# Nanobody mutants against a DUF1330 domain-containing protein

The target was a DUF1330 domain-containing protein from Methylorubrum extorquens.

Target sequence: MAKGFWIVRVDVSDAEAYKAYAAANGAAFARFGGRFLVRGGAFEAVAGQARARNVIVEFPSYDDALACWNSDLYQSARALQKGGAEADILVIEGYDGPQPVVSEPSPMPGTASE

Starting nanobody, numbered sequentially along the chain: QVQLVESGGGLVQAGGSLRLSCAASGRTFKNYNMGWFRQAPGKERDIVAAIIPGLLDIYYADSVKGRFTISRDNAKNTVYLQMNSLKPEDTAVYYCNAGSGDDPIEEGFSSWGQGTQVTVSS

A model of the two together, with the target as the first chain:
């Protein structure tokens, strides 16, 4: 089963309100199996626009990720940051398919066209 | 690679002031956490102050609150530590750090400077 993820990009404008939210959100992540893969990591804005803080949370499934977002537990925590942050947030399904490989001559028969 | 170079250390009498600088080369650090740590002989390295830009947060150790001020000049890729009302207990090698994450105390080391000696005489 593919994992689910939150991709969160945030600009914080009220540090104290955001700290209150951050202190409260862990209960929701724990409830739904969330684990941080990226948590305010250093970054380079290599193309396009970047917000100042970036977070990726992994969940056991897309449904768990979405359930966490829709839960009263999470939304009560999020309300603590009211007006103190702007974010772009999406819930997205992970990819368990083949990874890119170094180019080699095409293997014999069964190479898919398209 | 990121390189950090501390400067501004020296010998100063108690009650005096020093301003430490940490110049970064090779990359823009505005999106990194920047901090100052210190290590006295025979002791572990302790955090002094940090800037966490993604959280709009500045941290100071209790022992330096009100006396030390951390600041950043992103155009010059430089972080500063203004140290006022210095005490003999502030004697240490001061290290600049560039890192990531939400907790400068608990975050893993990513880049460190060579350190600059600060000696406060009584």
């Amino acid at each position: 089963m593919a994992k689910g993820f939150w991709i969160v990009r945030v600009d914080v404008s009220d540090a104290e309100a955001y700290k209150a939210y951050a202190a409260a959100n862990g209960a929701a992540f724990a409830r739904f199996g969330g684990r941080f893969l990226v948590r305010g990591g250093a970054f380079e804005a290599v193309a396009g626009q970047a917000r100042a803080r970036n977070v990726i949370v992994e969940f056991p499934s897309y449904d768990d990720a979405l359930a966490c977002w829709n839960s009263d537990l999470y939304q009560s925590a999020r309300a603590l940051q009211k007006g103190g942050a702007e974010a772009d947030i999406l819930v997205i399904e992970g990819y368990d398919g083949p990874q890119p490989v170094v180019s080699e001559p095409s293997p014999m028969p069964g190479t898919a066209s398209e | 690679q990121v390189q950090l170079v501390e400067s501004g250390g020296g010998l100063v009498q108690a009650g005096g002031s020093l301003r430490l600088s940490c110049a970064a080369s090779g990359r823009t650090f505005k999106n990194y956490n920047m901090g100052w740590f210190r290590q006295a002989p025979g002791k572990e390295r302790d955090i002094v102050a940090a800037i966490i830009p993604g959280l709009l947060d500045i941290y100071y150790a209790d022992s330096v609150k009100g006396r030390f001020t951390i600041s950043r000049d992103n155009a010059k890729n430089t972080v500063y530590l203004q140290m006022n009302s210095l005490k003999p207990e502030d004697t240490a090698v001061y290290y600049c750090n560039a890192g990531s994450g939400d907790d400068p105390i608990e975050e893993g080391f990513s880049s460190w400077g060579q350190g600059t000696q600060v000696t406060v005489s009584s």

All structures and binding outcomes described here were computed, not measured.

## Tyrosine 32 to glutamate

Swapping tyrosine 32 to glutamate in CDR1 ranked worse than the starting design, which remained the baseline. Tyr32 had packed against Ala42 in a target loop, whereas the mutant could not be placed reliably. A charged carboxylate was probably a poor substitute for a ring beside that small nonpolar residue.

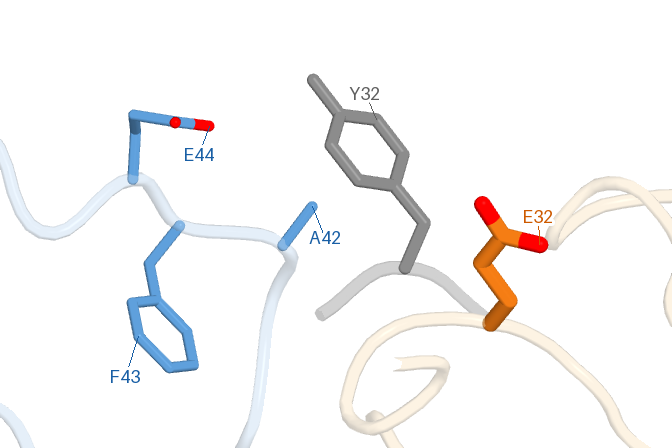
Tyrosine 32 to glutamate near target Ala42, Phe43 and Glu44, with the old side chain gray, the new one orange and the target blue. These views use one predicted model apiece and draw its polar contacts as dashes; only those that persist from model to model count as bonds in the text.

## Leucine 56 to histidine and serine 100 to tryptophan

The mutant with His56 in CDR2 and Trp100 in CDR3 scored below the baseline and was dropped. Leu56 had rested on target Val12 and Ser13, and Ser100 on target Gly41 and Ala42. No dependable binding mode emerged. Tryptophan may have been too bulky so near the target backbone, but histidine could also have been responsible.

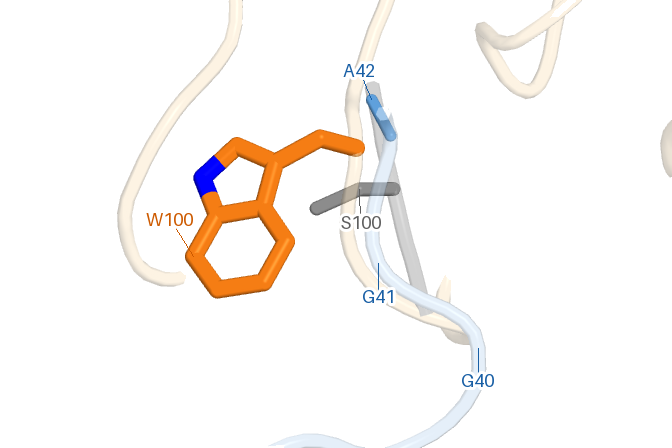
Serine 100 to tryptophan, overlaid on the earlier pose, near target Gly40, Gly41 and Ala42.

## Asparagine 31 to tryptophan

Changing asparagine 31 to tryptophan in CDR1 was predicted to strengthen binding, and this mutant became the baseline. Asn31 had packed on target Phe43 and hydrogen-bonded to its backbone. Trp31 gave up the bond but lay against both Phe43 and target Ala52. The broader nonpolar contact apparently outweighed that loss, along with the loss of packing between binder Ser100 and target Ala42.

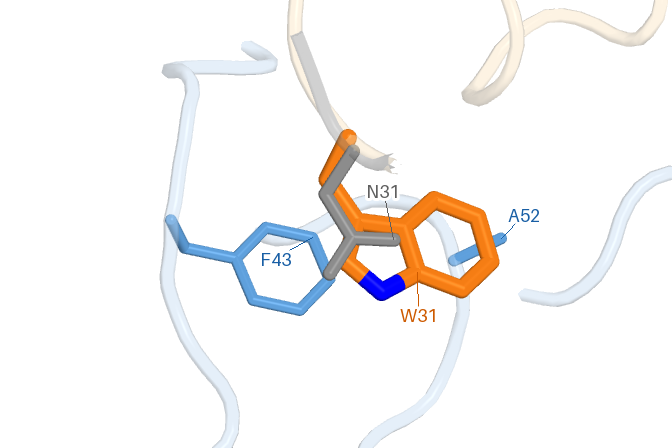
Asparagine 31 to tryptophan beside target Phe43 and Ala52.

## Leucine 55 to methionine

Swapping leucine 55 to methionine in CDR2 left the ranking about level, so the baseline stood. Leu55 had packed between Tyr18 on a target helix and Arg53 on a target strand. The longer, more flexible methionine kept these partners and also reached target Lys19, with no evident benefit.

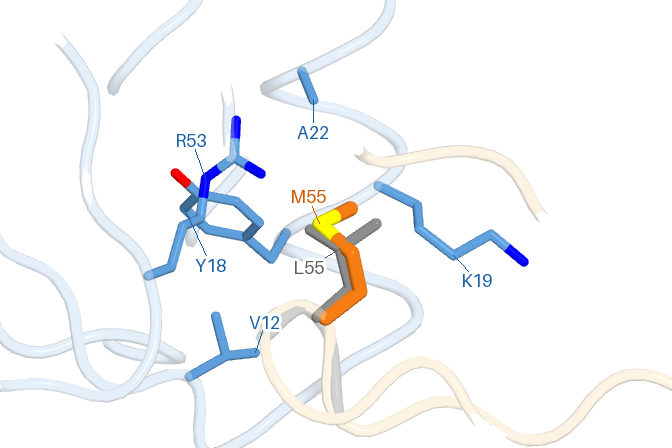
Leucine 55 to methionine among target Val12, Tyr18, Lys19, Ala22 and Arg53.

## Glycine 54 to serine, leucine 55 to methionine and proline 104 to aspartate

With Ser54 and Met55 in CDR2 and Asp104 in CDR3, the mutant scored above the baseline, and all three swaps were carried forward. Gly54 had only grazed target Val12, Ala52 and Arg53, whereas serine packed on Arg53 and hydrogen-bonded to it. Met55 again added contact with target Lys19, and binder Asp102 gained a main-chain hydrogen bond with target Arg39. Neither residue at position 104 touched the target consistently.

Since methionine alone had been neutral, serine was a plausible source of the gain, although an indirect effect of Asp104 could not be excluded.

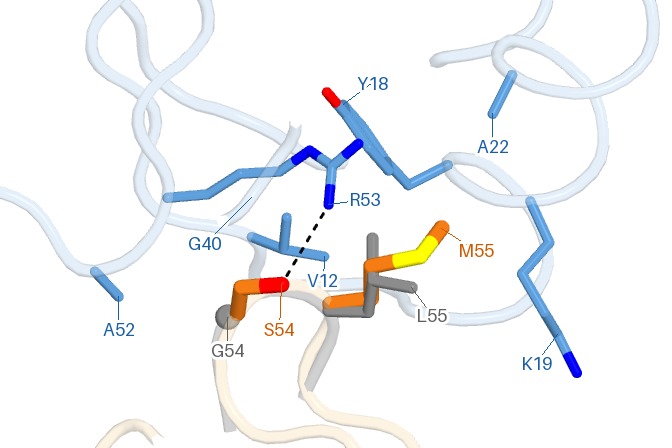
Glycine 54 to serine and leucine 55 to methionine near target Tyr18, Lys19, Gly40 and Arg53.

## Aspartate 57 to tryptophan and glycine 101 to glutamine

Trp57 in CDR2 together with Gln101 in CDR3 was predicted to weaken binding greatly, and neither was kept. Asp57 had formed a salt bridge with target Lys19, despite lying near the like-charged target Glu16. Tryptophan retained only the packing on Lys19. Gly101 had shared a main-chain hydrogen bond with target Gly40, while glutamine merely brushed target Val38, Arg39 and Gly41.

Binder Asp102 also lost its salt bridge to Arg39, and Met55 its contact with Lys19. At target Ala42, binder Trp31 gained packing and Ser100 switched to hydrogen bonding through its own backbone. The lost charge pairs likely mattered more than these small gains.

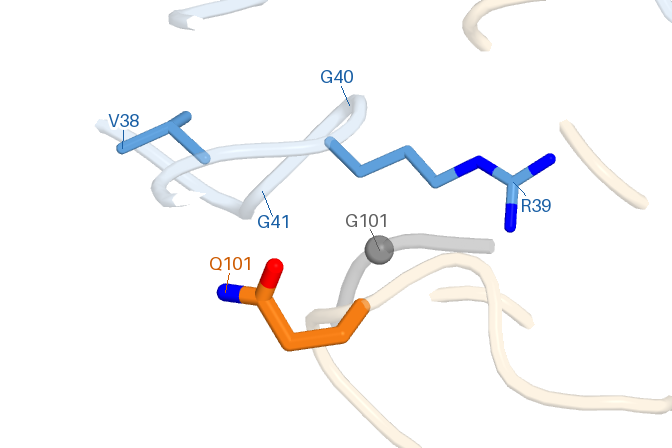
Glycine 101 to glutamine beside target Val38, Arg39, Gly40 and Gly41.

## Tyrosine 32 to phenylalanine and serine 54 to threonine

The mutant carrying Phe32 and Thr54 ranked worse and was set aside. Phenylalanine still packed on target Ala42, now joined by binder Trp31, and threonine preserved serine's packing and hydrogen bond with target Arg53. The contacts therefore did not explain the decline.

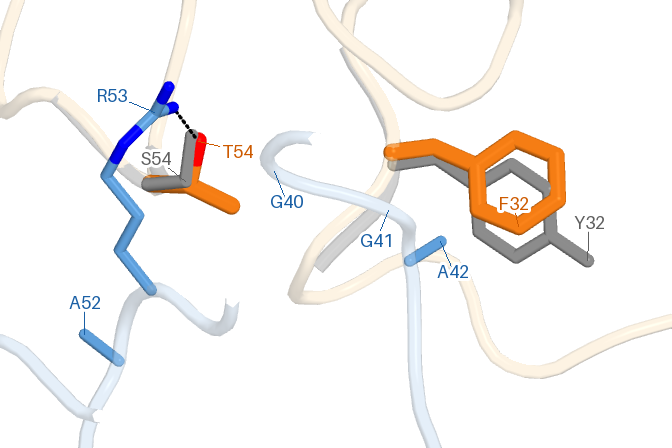
Serine 54 to threonine and tyrosine 32 to phenylalanine near target Gly40, Ala42 and Arg53.

## Threonine 28 to asparagine and leucine 56 to asparagine

Asparagines at position 28 in CDR1 and position 56 in CDR2 ranked better, giving a new baseline. Leu56 had packed on target Val12 and Ser13. Asn56 kept the Val12 contact and hydrogen-bonded to its backbone, a natural role for an amide beside an exposed strand. Binder Ser54 also gained packing on target Gly40, and Asp57 on target Ala15. Position 28 only skimmed target Glu44 with either residue, so Asn56 seemed the likelier contributor, though it was not tested alone.

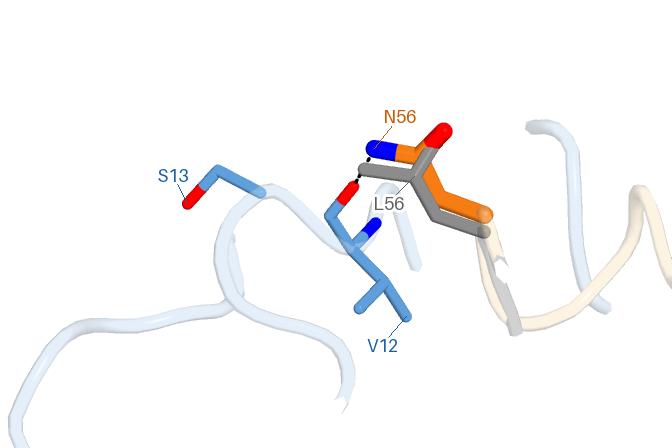
Leucine 56 to asparagine beside target Val12 and Ser13.

## Phenylalanine 29 to isoleucine and isoleucine 105 to leucine

Predicted binding was essentially unchanged with Ile29 in CDR1 and Leu105 in CDR3, and the baseline was retained. Neither position made a persistent target contact before or after, and both stayed hydrophobic, which probably explained the tolerance.

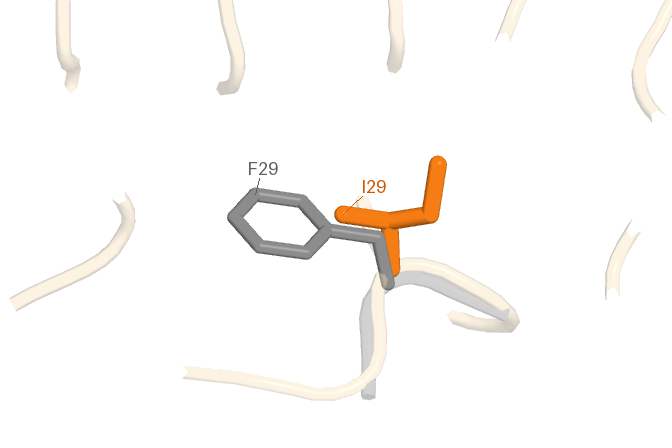
Phenylalanine 29 to isoleucine, with no target residue close enough to be drawn.

## Methionine 55 to valine

Swapping methionine 55 to valine scored below the baseline, so methionine stayed. Valine still touched target Tyr18 and Arg53, but binder Asn56 lost its packing on target Val12, and Asp57 its packing on target Lys19. Because leucine and methionine had ranked alike, the site seemed to need their greater reach. The short, β-branched valine may have shifted the neighboring CDR2 residues.

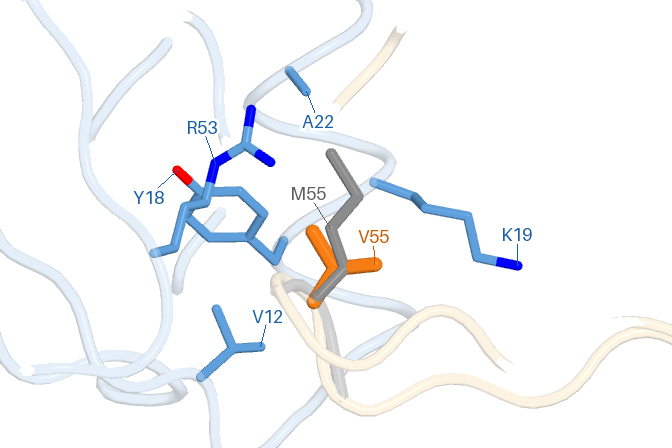
Methionine 55 to valine among target Val12, Tyr18, Lys19, Ala22 and Arg53.

## Tyrosine 32 to phenylalanine, serine 54 to tyrosine and serine 100 to glycine

Combining Phe32, Tyr54 and Gly100 ranked far worse, and the mutant was discarded. Its placement was too uncertain to assign contacts. In the baseline, Tyr32 had packed on target Ala42, Ser100 had hydrogen-bonded to the Ala42 backbone, and Ser54 had fitted against target Gly40 and Arg53. Tyrosine may have crowded that small space, and glycine would have lacked the Ser100 hydroxyl, but the effects could not be separated.

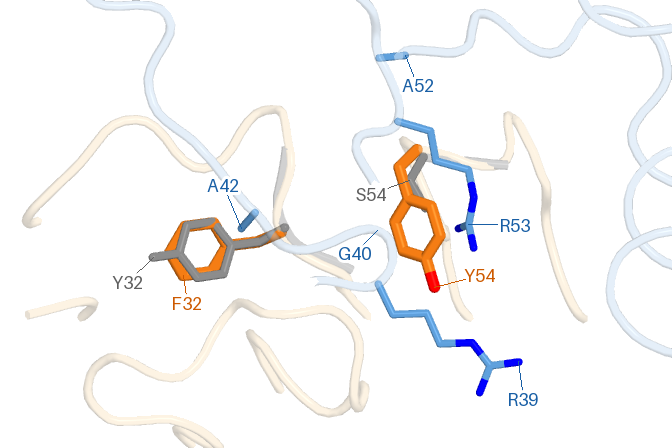
Serine 54 to tyrosine and tyrosine 32 to phenylalanine, overlaid on the earlier pose, near target Gly40, Ala42 and Arg53.

## Tryptophan 31 to asparagine, serine 54 to glycine and methionine 55 to leucine

Restoring the original Asn31, Gly54 and Leu55 was predicted to weaken binding sharply, so the baseline held. The mutant had no well-defined position on the target. It lacked the tryptophan that had covered target Phe43 and Ala52 and the serine hydroxyl that had engaged target Arg53. These losses probably counted for more than the return to leucine, which had earlier packed on target Tyr18 and Arg53 much as methionine did.

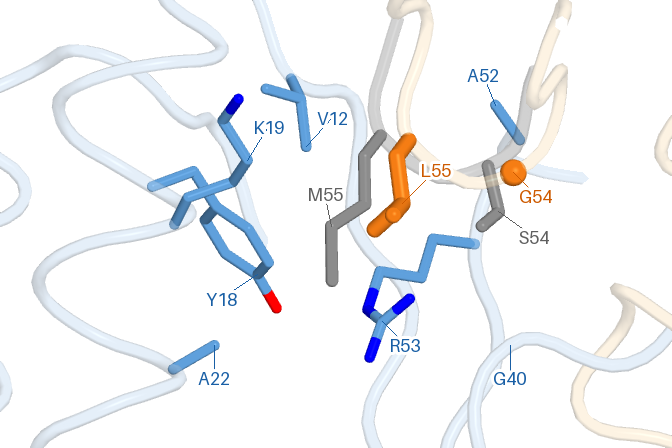
Methionine 55 to leucine and serine 54 to glycine, overlaid on the earlier pose, near target Tyr18, Gly40 and Arg53.

## Tyrosine 32 to phenylalanine and aspartate 57 to alanine

The pairing of Phe32 with Ala57 scored below the baseline and was not adopted. Phenylalanine maintained the packing on target Ala42. Asp57 had rested on target Ala15 and Lys19 and paired with the lysine's charge, whereas alanine only grazed Ala15. Removing the acid beside target Glu16 evidently did not rescue the mutant. The missing salt bridge was a likely cost, though Phe32 may have contributed.

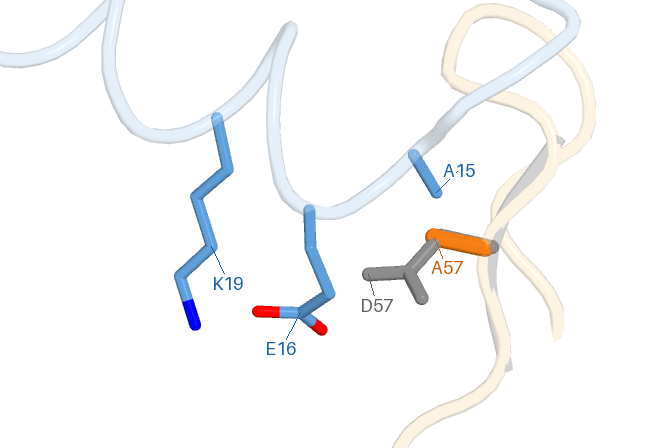
Aspartate 57 to alanine beside target Ala15, Glu16 and Lys19.

## Tryptophan 31 to methionine and tyrosine 32 to glutamine

Met31 and Gln32 together ranked far worse, leaving the baseline in place. No reliable complex was obtained. The aromatic residues they replaced had covered target Ala42, Phe43 and Ala52, and flexible side chains presumably could not supply the same broad, flat surface.

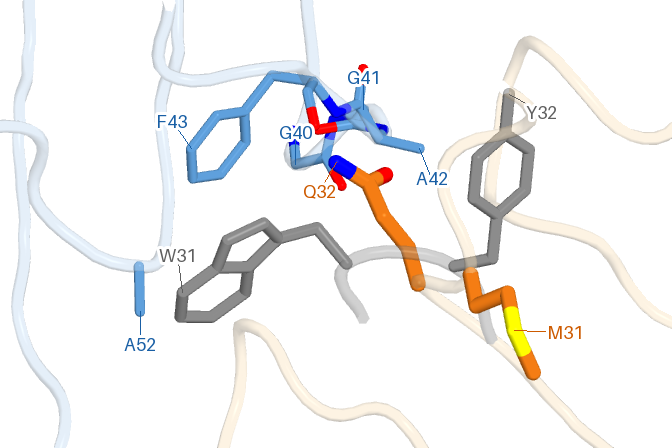
Tryptophan 31 to methionine and tyrosine 32 to glutamine, overlaid on the earlier pose, near target Ala42, Phe43 and Ala52.

## Asparagine 56 to lysine, aspartate 57 to glutamate and serine 100 to threonine

The mutant with Lys56, Glu57 and Thr100 scored far below the baseline and was dropped. With its orientation unresolved, the causes could only be guessed. Lysine may have been too long to mimic the Asn56 bond to the target's Val12 backbone. Glutamate kept the charge that had paired with target Lys19 but extended its reach, and threonine added bulk where Ser100 had bonded to the target's Ala42 backbone.

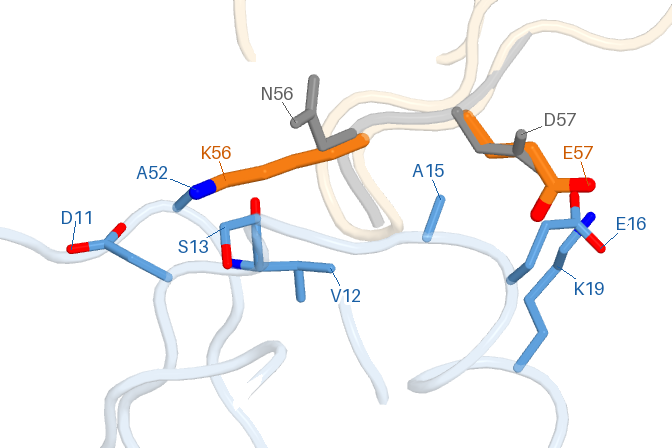
Aspartate 57 to glutamate and asparagine 56 to lysine, overlaid on the earlier pose, near target Val12, Glu16 and Lys19.

## Proline 53 to isoleucine, aspartate 57 to glutamine and glycine 101 to glutamine

Introducing Ile53 and Gln57 in CDR2 with Gln101 in CDR3 was predicted to weaken binding substantially, and none was retained. Binder position 53 stayed in slight contact with target Ala52. Gln57 packed on target Lys19 but lost the salt bridge and the contact with target Ala15. Gly101 had lightly touched the target from Arg39 to Ala42, while Gln101 made no lasting contact.

Binder Ser100 lost its hydrogen bond to Ala42, and Asp102 lost its packing and main-chain bond with Arg39. New salt bridges from binder Asp103 to target Arg39 and Arg53 did not compensate. Both mutants containing Gln101 disturbed Asp102, suggesting that glycine helped seat CDR3, although both also lacked Asp57.

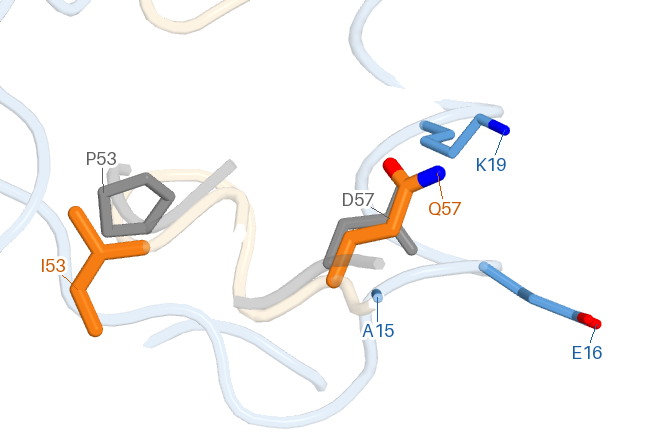
Aspartate 57 to glutamine and proline 53 to isoleucine, with target Ala15, Glu16 and Lys19.

## The best design and what the predictions favored

The best design differed from the start by Asn28, Trp31, Ser54, Met55, Asn56 and Asp104. It ranked far better than the starting nanobody, and its interface was predicted with moderate confidence.

Final sequence: QVQLVESGGGLVQAGGSLRLSCAASGRNFKWYNMGWFRQAPGKERDIVAAIIPSMNDIYYADSVKGRFTISRDNAKNTVYLQMNSLKPEDTAVYYCNAGSGDDDIEEGFSSWGQGTQVTVSS

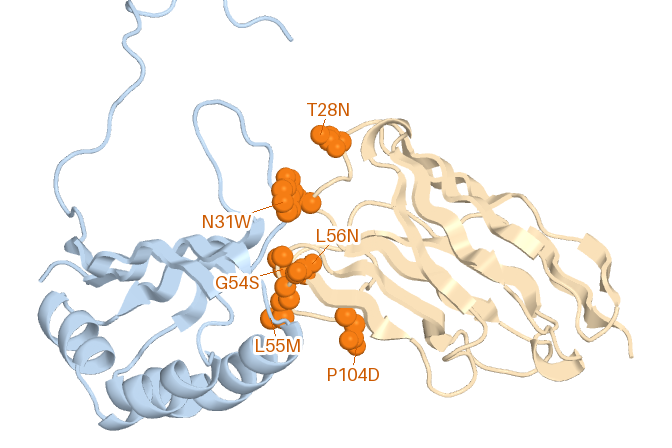
The final complex, with the target pale blue, the binder pale orange and side chains that differ from the start as orange spheres.

In CDR1, the predictions favored aromatic residues: Trp31 over target Phe43 and Ala52, the only gain traced to a single swap, and Tyr32 on target Ala42. In CDR2, they favored a small hydrogen-bonding Ser54 at target Arg53, methionine or leucine at position 55 against target Tyr18, Asn56 at the target's Val12 backbone, and Asp57 paired with target Lys19. In CDR3, the favored design kept compact Ser100 and Gly101 beside the target loop, with the acidic Asp102 bridging target Arg39 and Arg53.

The clearest swaps to avoid were tyrosine 32 to glutamate and methionine 55 to valine, each of which ranked worse alone. Mutants that enlarged Ser54, Ser100 or Gly101, or replaced Asp57, also ranked worse, but always with other swaps present, so those preferences were less certain.